Redesigning a Minibinder for an Ig-like Domain

The target is an Ig-like domain-containing protein from Characiphysae.

Target sequence: CKSMDPISPDQSSISITKGSTITLSCTYTVSARSLHWYQQKPGSRPEFLILIIESTKDVTRAQQPDPRLSIKLHKKEQKVDLEISSNAVSDSALYYCALEPTVTETHQALY

Starting minibinder: GGEERVYEDENGNLVAEYIGDDGTVVIVKMKASNLSPEERELRMRDLREALEIAIEMVKKEKKKKKKQ

The predicted pose of the binder on its target:
Amino acid sequence: CKSMDPISPDQSSISITKGSTITLSCTYTVSARSLHWYQQKPGSRPEFLILIIESTKDVTRAQQPDPRLSIKLHKKEQKVDLEISSNAVSDSALYYCALEPTVTETHQALY
Amino acid sequence: GGEERVYEDENGNLVAEYIGDDGTVVIVKMKASNLSPEERELRMRDLREALEIAIEMVKKEKKKKKKQ
Repeated sequence: CKSMDPISPDQSSISITKGSTITLSCTYTVSARSLHWYQQKPGSRPEFLILIIESTKDVTRAQQPDPRLSIKLHKKEQKVDLEISSNAVSDSALYYCALEPTVTETHQALY
Repeated sequence: GGEERVYEDENGNLVAEYIGDDGTVVIVKMKASNLSPEERELRMRDLREALEIAIEMVKKEKKKKKKQ
């Protein structure tokens, strides 16, 4: 095991170039049931963006979904990506990744 | 009910964890760097809010499966 953390983001924040495509990644070390992404813009509370169920790859999006967002699961690499196309300066924000481990695993077992 | 924790790990990530009475576990992280003490406190409060939203999402997904 390279990491004892259940999930690890690779970037703390991103700088957005207008019109670009940005990929944010988190890696995870435990068996996950669901993997999630959240966004927080300055002065606002965090908001849910998108999640994927690891086993079925079923995707759930926020109530007013942004069509520019996609989620990619790389099971062999235990990595989950958030892809944001056609970016604008307004996409500059803090991003959070989250997971729900399977019932048989807890973060306590991995410390 | 359940237990919540918010802390900074050895790699500088801010971490929020939930362990519920029903065995549900949710973990939310953000990478943190170069934060003043005031910024760090604000980020930890926001991270706790993000955790609570994630718990709601997990419960919502479980209810959706139960109905089917």

Every structure and effect on binding described here is a judgment drawn from computed models, with nothing measured.

1. V28K + E61Q is made on the starting binder, which serves as the template, or best design so far. Its strand residue Val28 rests on the target's Tyr96 and Ala98, while helix residue Glu61 touches target Leu51 and hydrogen-bonds to Thr60. The pair is predicted to destabilize the complex greatly. Lys28 gives up both packing contacts, Gln61 loses the hydrogen bond, and the binder shifts, breaking a backbone bond to target Leu99. A charge probably suits Val28's nonpolar site poorly, though either swap could contribute.

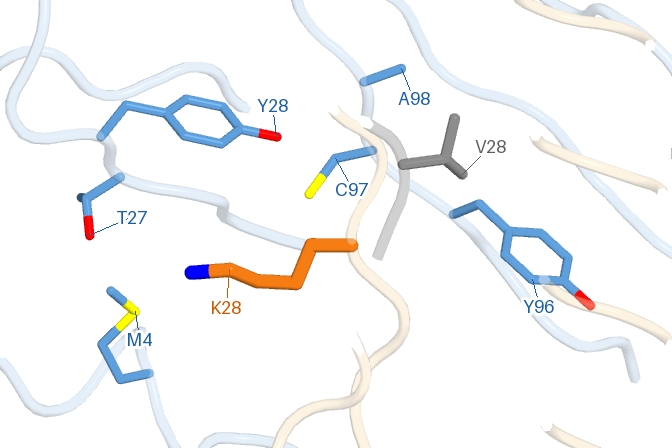
V28K near target Tyr96, Cys97 and Ala98, with the old side chain gray, the new one orange and target residues blue. Each close-up shows one of several predicted models, with close polar atoms joined by dashes; the text counts only contacts that most of the models share.

2. In S33E + R43Q, the binder's loop residue Ser33 only grazes target Ser12, and helix residue Arg43 lies against target Leu94. The calculation finds little to choose between this design and the template, which is retained. Glu33 remains peripheral, and Gln43 trades its packing for hydrogen bonds to target Gln40 and Tyr96, perhaps an even exchange.

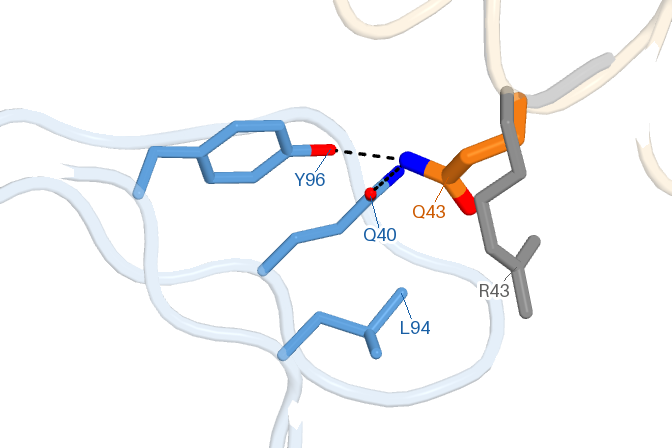
R43Q with target Gln40, Leu94 and Tyr96.

3. M30P + K31A alters the end of the binder's third strand, where Met30 contacts target Leu94 and Tyr96, and Lys31 contacts target Gln11 and Ser12. Predicted affinity is higher, and this design becomes the template. Pro30 touches little, but the binder settles into a new pose. Ala31 nestles against target Trp37, Tyr96 and Cys97 and makes backbone hydrogen bonds to Gln11 and Tyr95, while the binder's Ala32 also pairs with Tyr95. Together the swaps seem to let the main chain approach more closely.

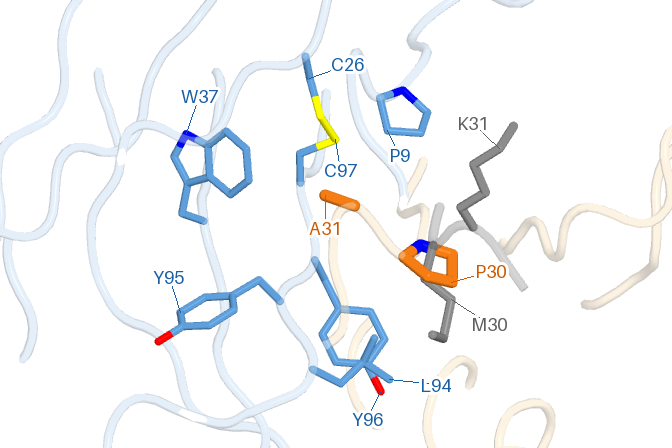
M30P + K31A near target Trp37, Tyr95 and Tyr96, with the old binder laid onto the new pose.

4. E17R + V26F changes two marginal strand residues of the binder: Glu17 brushes target Leu110, and Val26 brushes target Leu99. The design is inferior by the score. Arg17 finds no lasting partner. Phe26 reaches target Pro6 and Pro101 and pairs with the Leu99 backbone, but the pose moves and the binder's Val25 and Ile27 lose packing. The ring may simply displace its neighbors.

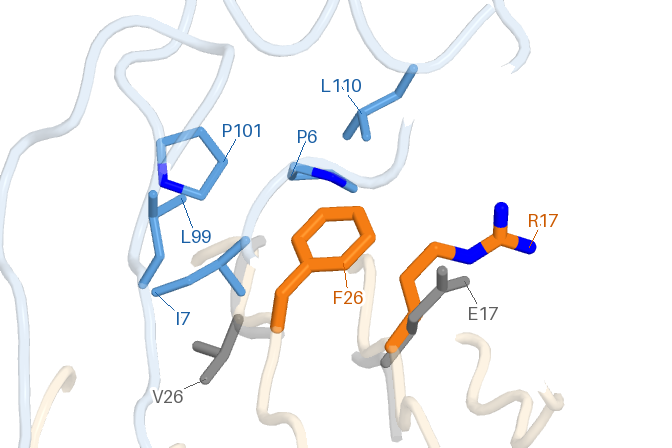
E17R + V26F with target Pro6, Leu99, Pro101 and Leu110.

5. V25D + P30Y replaces the binder's Val25, which sits on target Pro101 and Leu110, and Pro30, which skims target Pro9 and Leu94 through Tyr96. The calculation disfavors the pair. Asp25 keeps Pro101 but exchanges Leu110 for Thr106. Tyr30 lies against target Ser12, Leu94 and Tyr96, yet the binder's Ala31 loses Trp37 and its bonds to Gln11 and Tyr95. Those anchors may be worth more than the added packing.

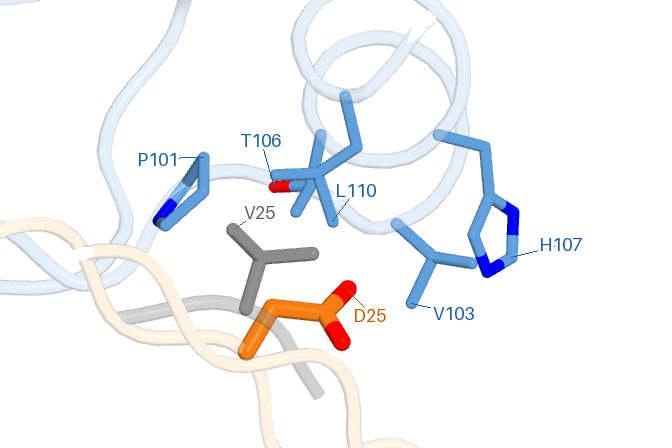
V25D with target Pro101, Thr106 and Leu110.

6. V26F + L35P + K62E involves the binder's Val26, lightly touching target Leu99, loop residue Leu35, lightly touching target Pro42 and Leu94, and helix residue Lys62, salt-bridged to target Glu100. Predicted affinity is much lower. Phe26 now meets target His36 and Ala98 through Glu100, while Pro35 and Glu62 hold no steady contact. Turning an attractive charge into a repulsive one is a plausible cost, although the three swaps cannot be separated.

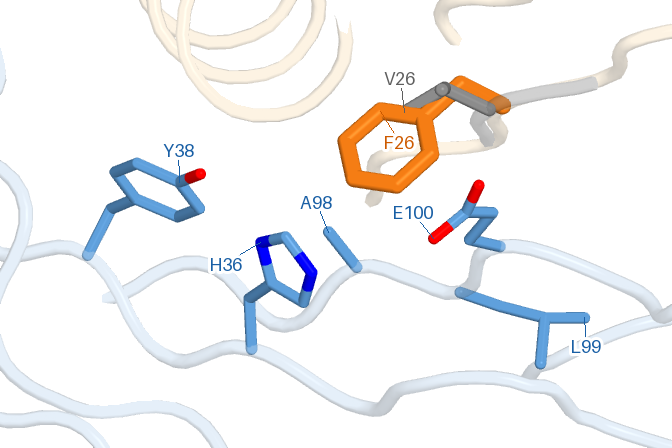
V26F with target His36, Ala98, Leu99 and Glu100.

7. G23Q + S33E pairs a swap at the binder's Gly23, just within reach of target Val103, with one at Ser33. In the present template, Ser33 makes backbone bonds to target Ser12 and Ile14 and touches Leu94. The swaps are predicted to destabilize the complex. Neither new residue keeps a contact, and the pose shifts. Glu33 was tolerated in design 2, presumably because the loop then had no such bonds to lose.

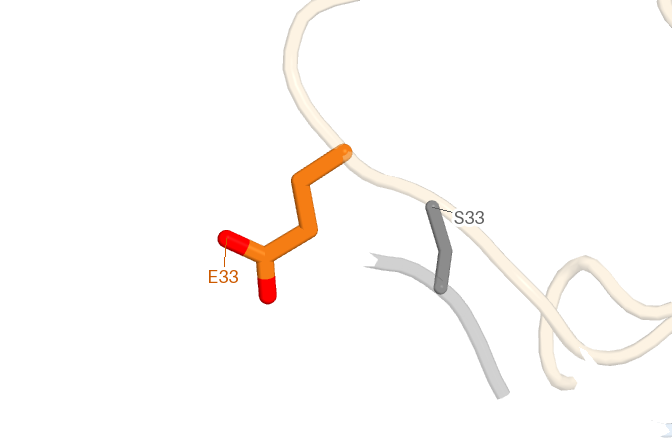
S33E, with the old binder laid onto the new pose and no target residue close enough to draw.

8. A32K + A54L enlarges two binder alanines. Ala32, in the loop, touches target Gln11 and Leu24 and pairs with the Tyr95 backbone, while Ala54, in the helix, faces target Tyr38. The design is far inferior by the score. The model cannot place the binder reliably, so no new contacts can be assigned. Crowding at one or both sites is a reasonable guess.

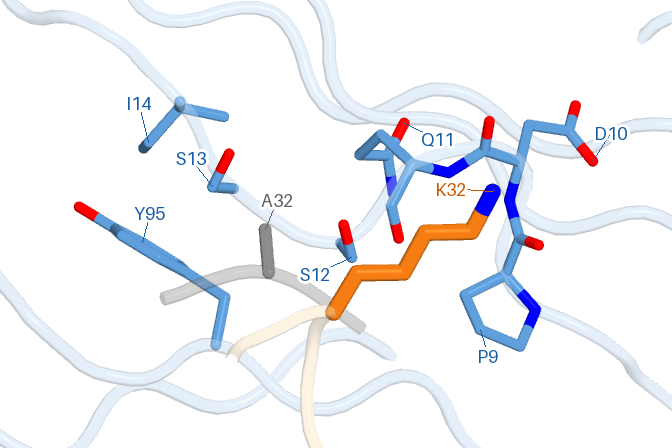
A32K near target Gln11, Ser12 and Tyr95, with the variant laid onto the earlier design's pose.

9. In A31L + E61A, the binder's Ala31 starts against target Trp37, Tyr96 and Cys97, bonded to Gln11 and Tyr95, and Glu61 against target Leu51 and Thr60. Predicted affinity is lower. Leu31 reaches farther, to target Pro9, Leu24 and Cys26, but loses the Gln11 bond, and the binder's Ala32 no longer pairs with Tyr95. Ala61 falls out of contact. Deeper packing apparently fails to repay these losses.

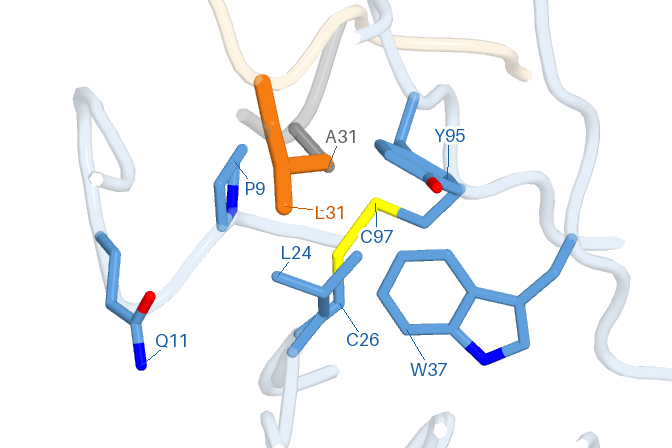
A31L with target Pro9, Leu24, Cys26, Trp37 and Tyr95.

10. R43K + A54E acts on the binder's helix, where Arg43 now only grazes target Leu94 and Ala54 rests on target Tyr38. The calculation strongly disfavors the result. Lys43 makes no steady contact. Glu54 hydrogen-bonds to target His36 and Tyr38, but the binder's Ala50 leaves Tyr96 and its Lys29 loses a bond to Ile7. A bulky, partly buried carboxylate probably costs more than its hydrogen bonds return.

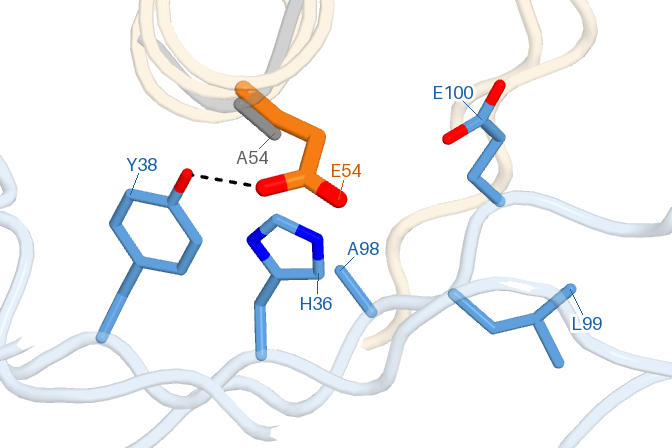
A54E with target His36, Tyr38 and Ala98.

11. S33A + E61Q revisits the binder's Ser33, paired with the backbone of target Ser12 and Ile14, and Glu61, which contacts target Leu51 and Thr60. A large drop in predicted affinity follows. Ala33 loses both backbone bonds, and Gln61 keeps Thr60 but leaves Leu51. Serine may help shape the loop. However, E61Q also appears in design 1, another steep fall, so it may share the responsibility.

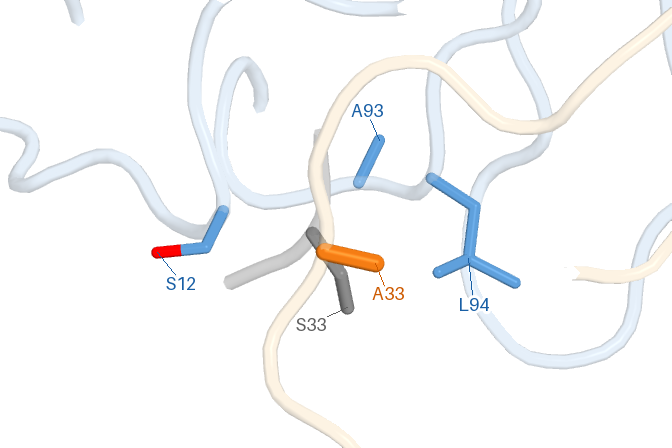
S33A with target Ser12, Ala93 and Leu94.

12. P30F + E49Q replaces the binder's Pro30, in light contact around target Tyr96, and helix residue Glu49, which lies on target Arg45 and Pro46 and forms a salt bridge with the arginine. This design is inferior by the score. Gln49 keeps the packing without the salt bridge. Phe30 behaves like Tyr30 in design 5, gaining contacts while Ala31 loses the same anchors. The repetition suggests that an aromatic ring here pulls the binder's loop out of place.

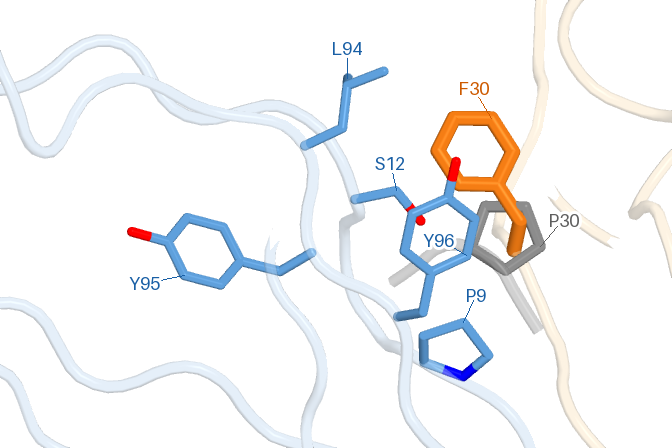
P30F with target Ser12, Leu94, Tyr95 and Tyr96.

13. A50E + A54M changes adjacent turns of the binder's helix, where Ala50 meets target Pro46 and Tyr96 and Ala54 meets target Tyr38. The swaps are predicted to destabilize the complex severely, and no trustworthy binding arrangement emerges. Leucine, glutamate and methionine at position 54 have now all accompanied large losses. Each had a partner swap, but their differing chemistry points to size as the shared problem.

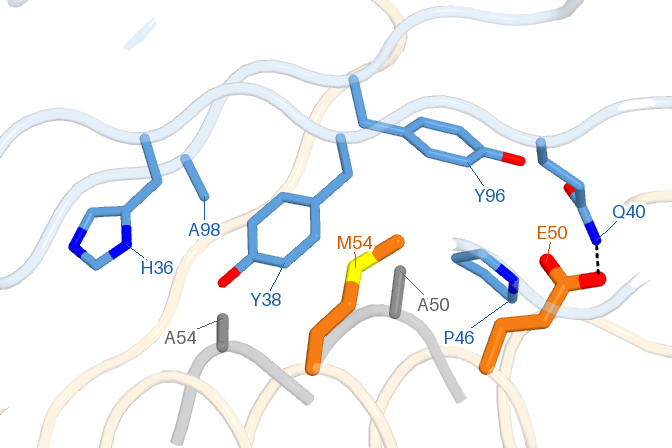
A50E + A54M with target Tyr38, Pro46 and Tyr96.

14. L35V + V58R alters the binder's Leu35, on the fringe of target Pro42 and Leu94, and helix residue Val58, which touches target Glu100. The design is disfavored by the calculation. Arg58 forms a salt bridge with Glu100 but also approaches the target's positive Arg33. Val35 loses contact, and the binder's Ala31 slips off Trp37, Tyr96 and Cys97. The loosened loop may outweigh the new bridge.

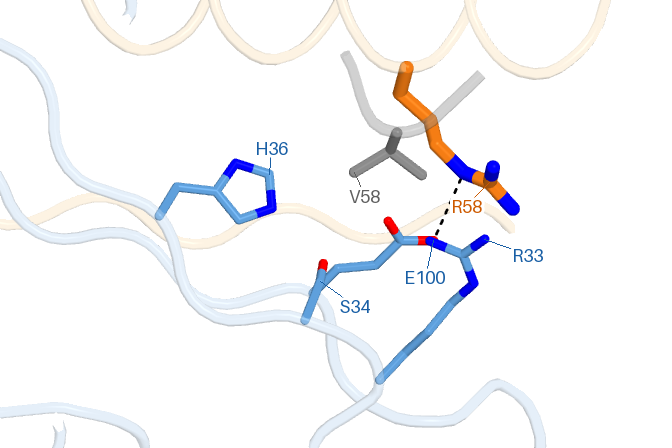
V58R with target Arg33, His36 and Glu100.

15. I27V + K62R makes two conservative swaps. The binder's Ile27 touches target Pro6 and pairs with the Leu99 backbone, and Lys62 bridges to target Glu100. Predicted affinity is lower. Val27 preserves its contacts and adds target Ile7, whereas Arg62 loses the salt bridge and sits near target Arg33. Repulsion without a compensating attraction is a likely cost, though contacts elsewhere also disappear.

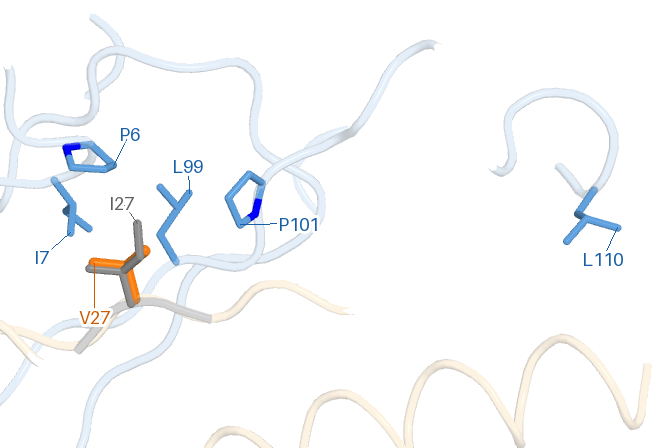
I27V with target Pro6, Ile7 and Leu99.

16. E17G + D46E + A50L changes the binder's Glu17, at the edge of target Leu110, helix residue Asp46, hydrogen-bonded to target Gln40, and Ala50, against target Pro46 and Tyr96. By the score, the design is greatly inferior, and its placement is too uncertain to read contacts from. As in design 13, a larger residue 50 may hold the helix away. Glycine could also weaken the binder's own sheet.

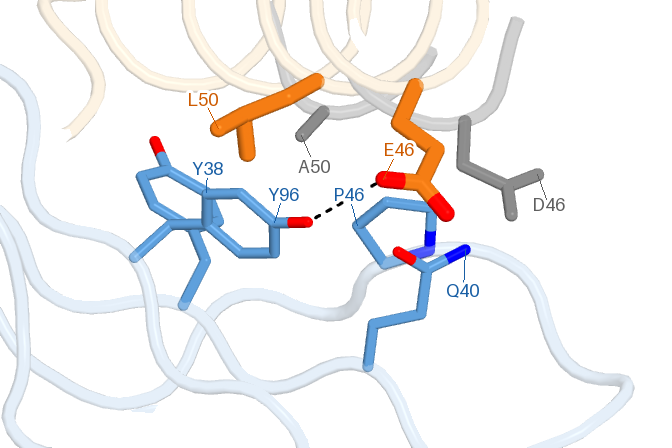
D46E + A50L with target Tyr38, Gln40, Pro46 and Tyr96.

17. V28M + K29T lies in the binder's third strand. Val28 rests on target Tyr96 and Ala98. Lys29 forms a salt bridge with target Asp5 and bonds to the backbone at Ile7 and Cys97. The pair is predicted to stabilize the complex and becomes the template. Met28 extends its packing to target Tyr38. Thr29 gives up the salt bridge and the Ile7 bond, but touches Ile7 and Ser8 and stays paired with Cys97. Fuller nonpolar packing and threonine's preference for strands could both help.

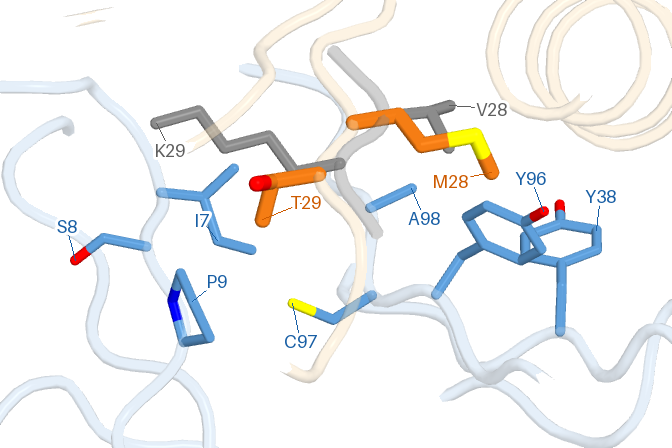
V28M + K29T with target Ile7, Ser8, Tyr38, Tyr96 and Ala98.

18. D9S + I19T + K65R spans the binder. Asp9, in the first strand, lies against the like-charged target Asp5, Ile19 in the second touches target Leu110, and Lys65 in the helix grazes the target's Ile53. The calculation favors this design, making it the template. Ser9 hydrogen-bonds to Asp5, and the binder's Asn11 gains bonds to Asp5 and Ser3. Thr19 loses contact, while Arg65 bridges to target Glu100 despite lying beside Arg33. Relieved repulsion and the new salt bridge are both plausible contributors.

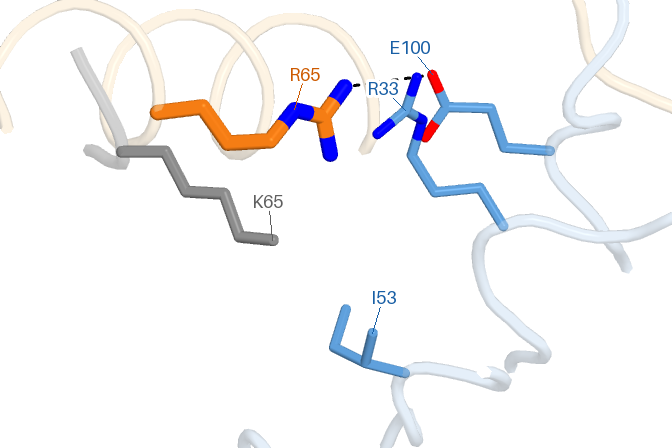
K65R with target Arg33, Ile53 and Glu100.

19. I27A + E49N shortens the binder's Ile27, which now touches target Pro6, Leu99 and Pro101, and Glu49, which hydrogen-bonds to target Gln40 and touches Pro46. Predicted affinity is essentially unchanged, and the template stays. Ala27 loses Pro101 but retains its backbone bond to Leu99, and Asn49 keeps only Pro46. The binder's Val15 gains contact with target Asp5 and Pro6, perhaps compensating. Backbone pairing may matter more than bulk at position 27.

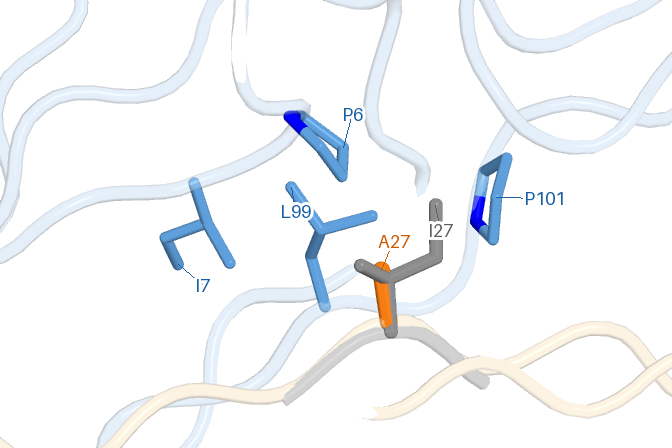
I27A with target Pro6, Leu99 and Pro101.

The best design overall is design 18, which carries D9S + I19T + V28M + K29T + M30P + K31A + K65R and is far superior to the start by the score.

Final sequence: GGEERVYESENGNLVAEYTGDDGTVVIMTPAASNLSPEERELRMRDLREALEIAIEMVKKEKKKRKKQ

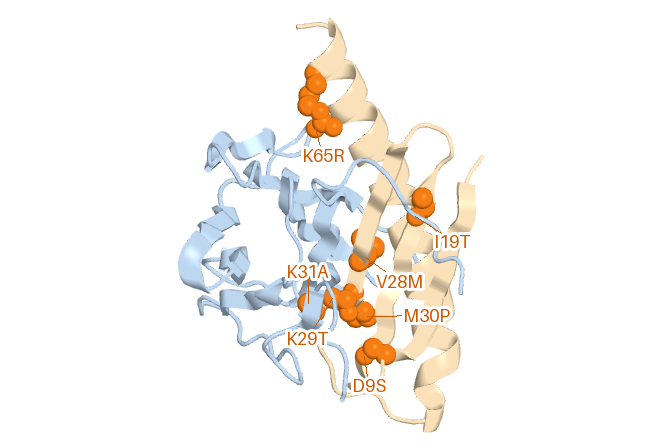
The whole final complex, with the target pale blue, the binder pale orange and side chains that differ from the start as orange spheres.

For this target, the predictions favor a binder strand that pairs with the backbone of Leu99, Cys97 and Tyr95 through binder positions 27, 29 and 31. Because the swaps come in groups, individual side-chain preferences remain inferences. Position 28 appears to want a nonpolar residue long enough to reach target Tyr38, and threonine suits 29. A compact run of Pro30, Ala31, Ala32 and Ser33 lets the binder's loop lie along target Gln11 through Ile14. Aromatic rings at 26 or 30 and larger residues at 31 or 32 appear only in disfavored designs.

On the binder's helix, the predictions favor alanine at 50 and 54, close against target Pro46, Tyr96 and Tyr38, with bulk at either position best avoided. Met57 covers target Phe48 and Leu51, and Glu61 beside Leu51 seems worth keeping. At the edges, the favored arrangement offers target Asp5 neutral hydrogen-bonding partners at binder positions 9, 11 and 13, and supplies a positive residue, such as Arg65, that can reach target Glu100. Extra side-chain contacts are generally not favored when they come at the expense of backbone pairing.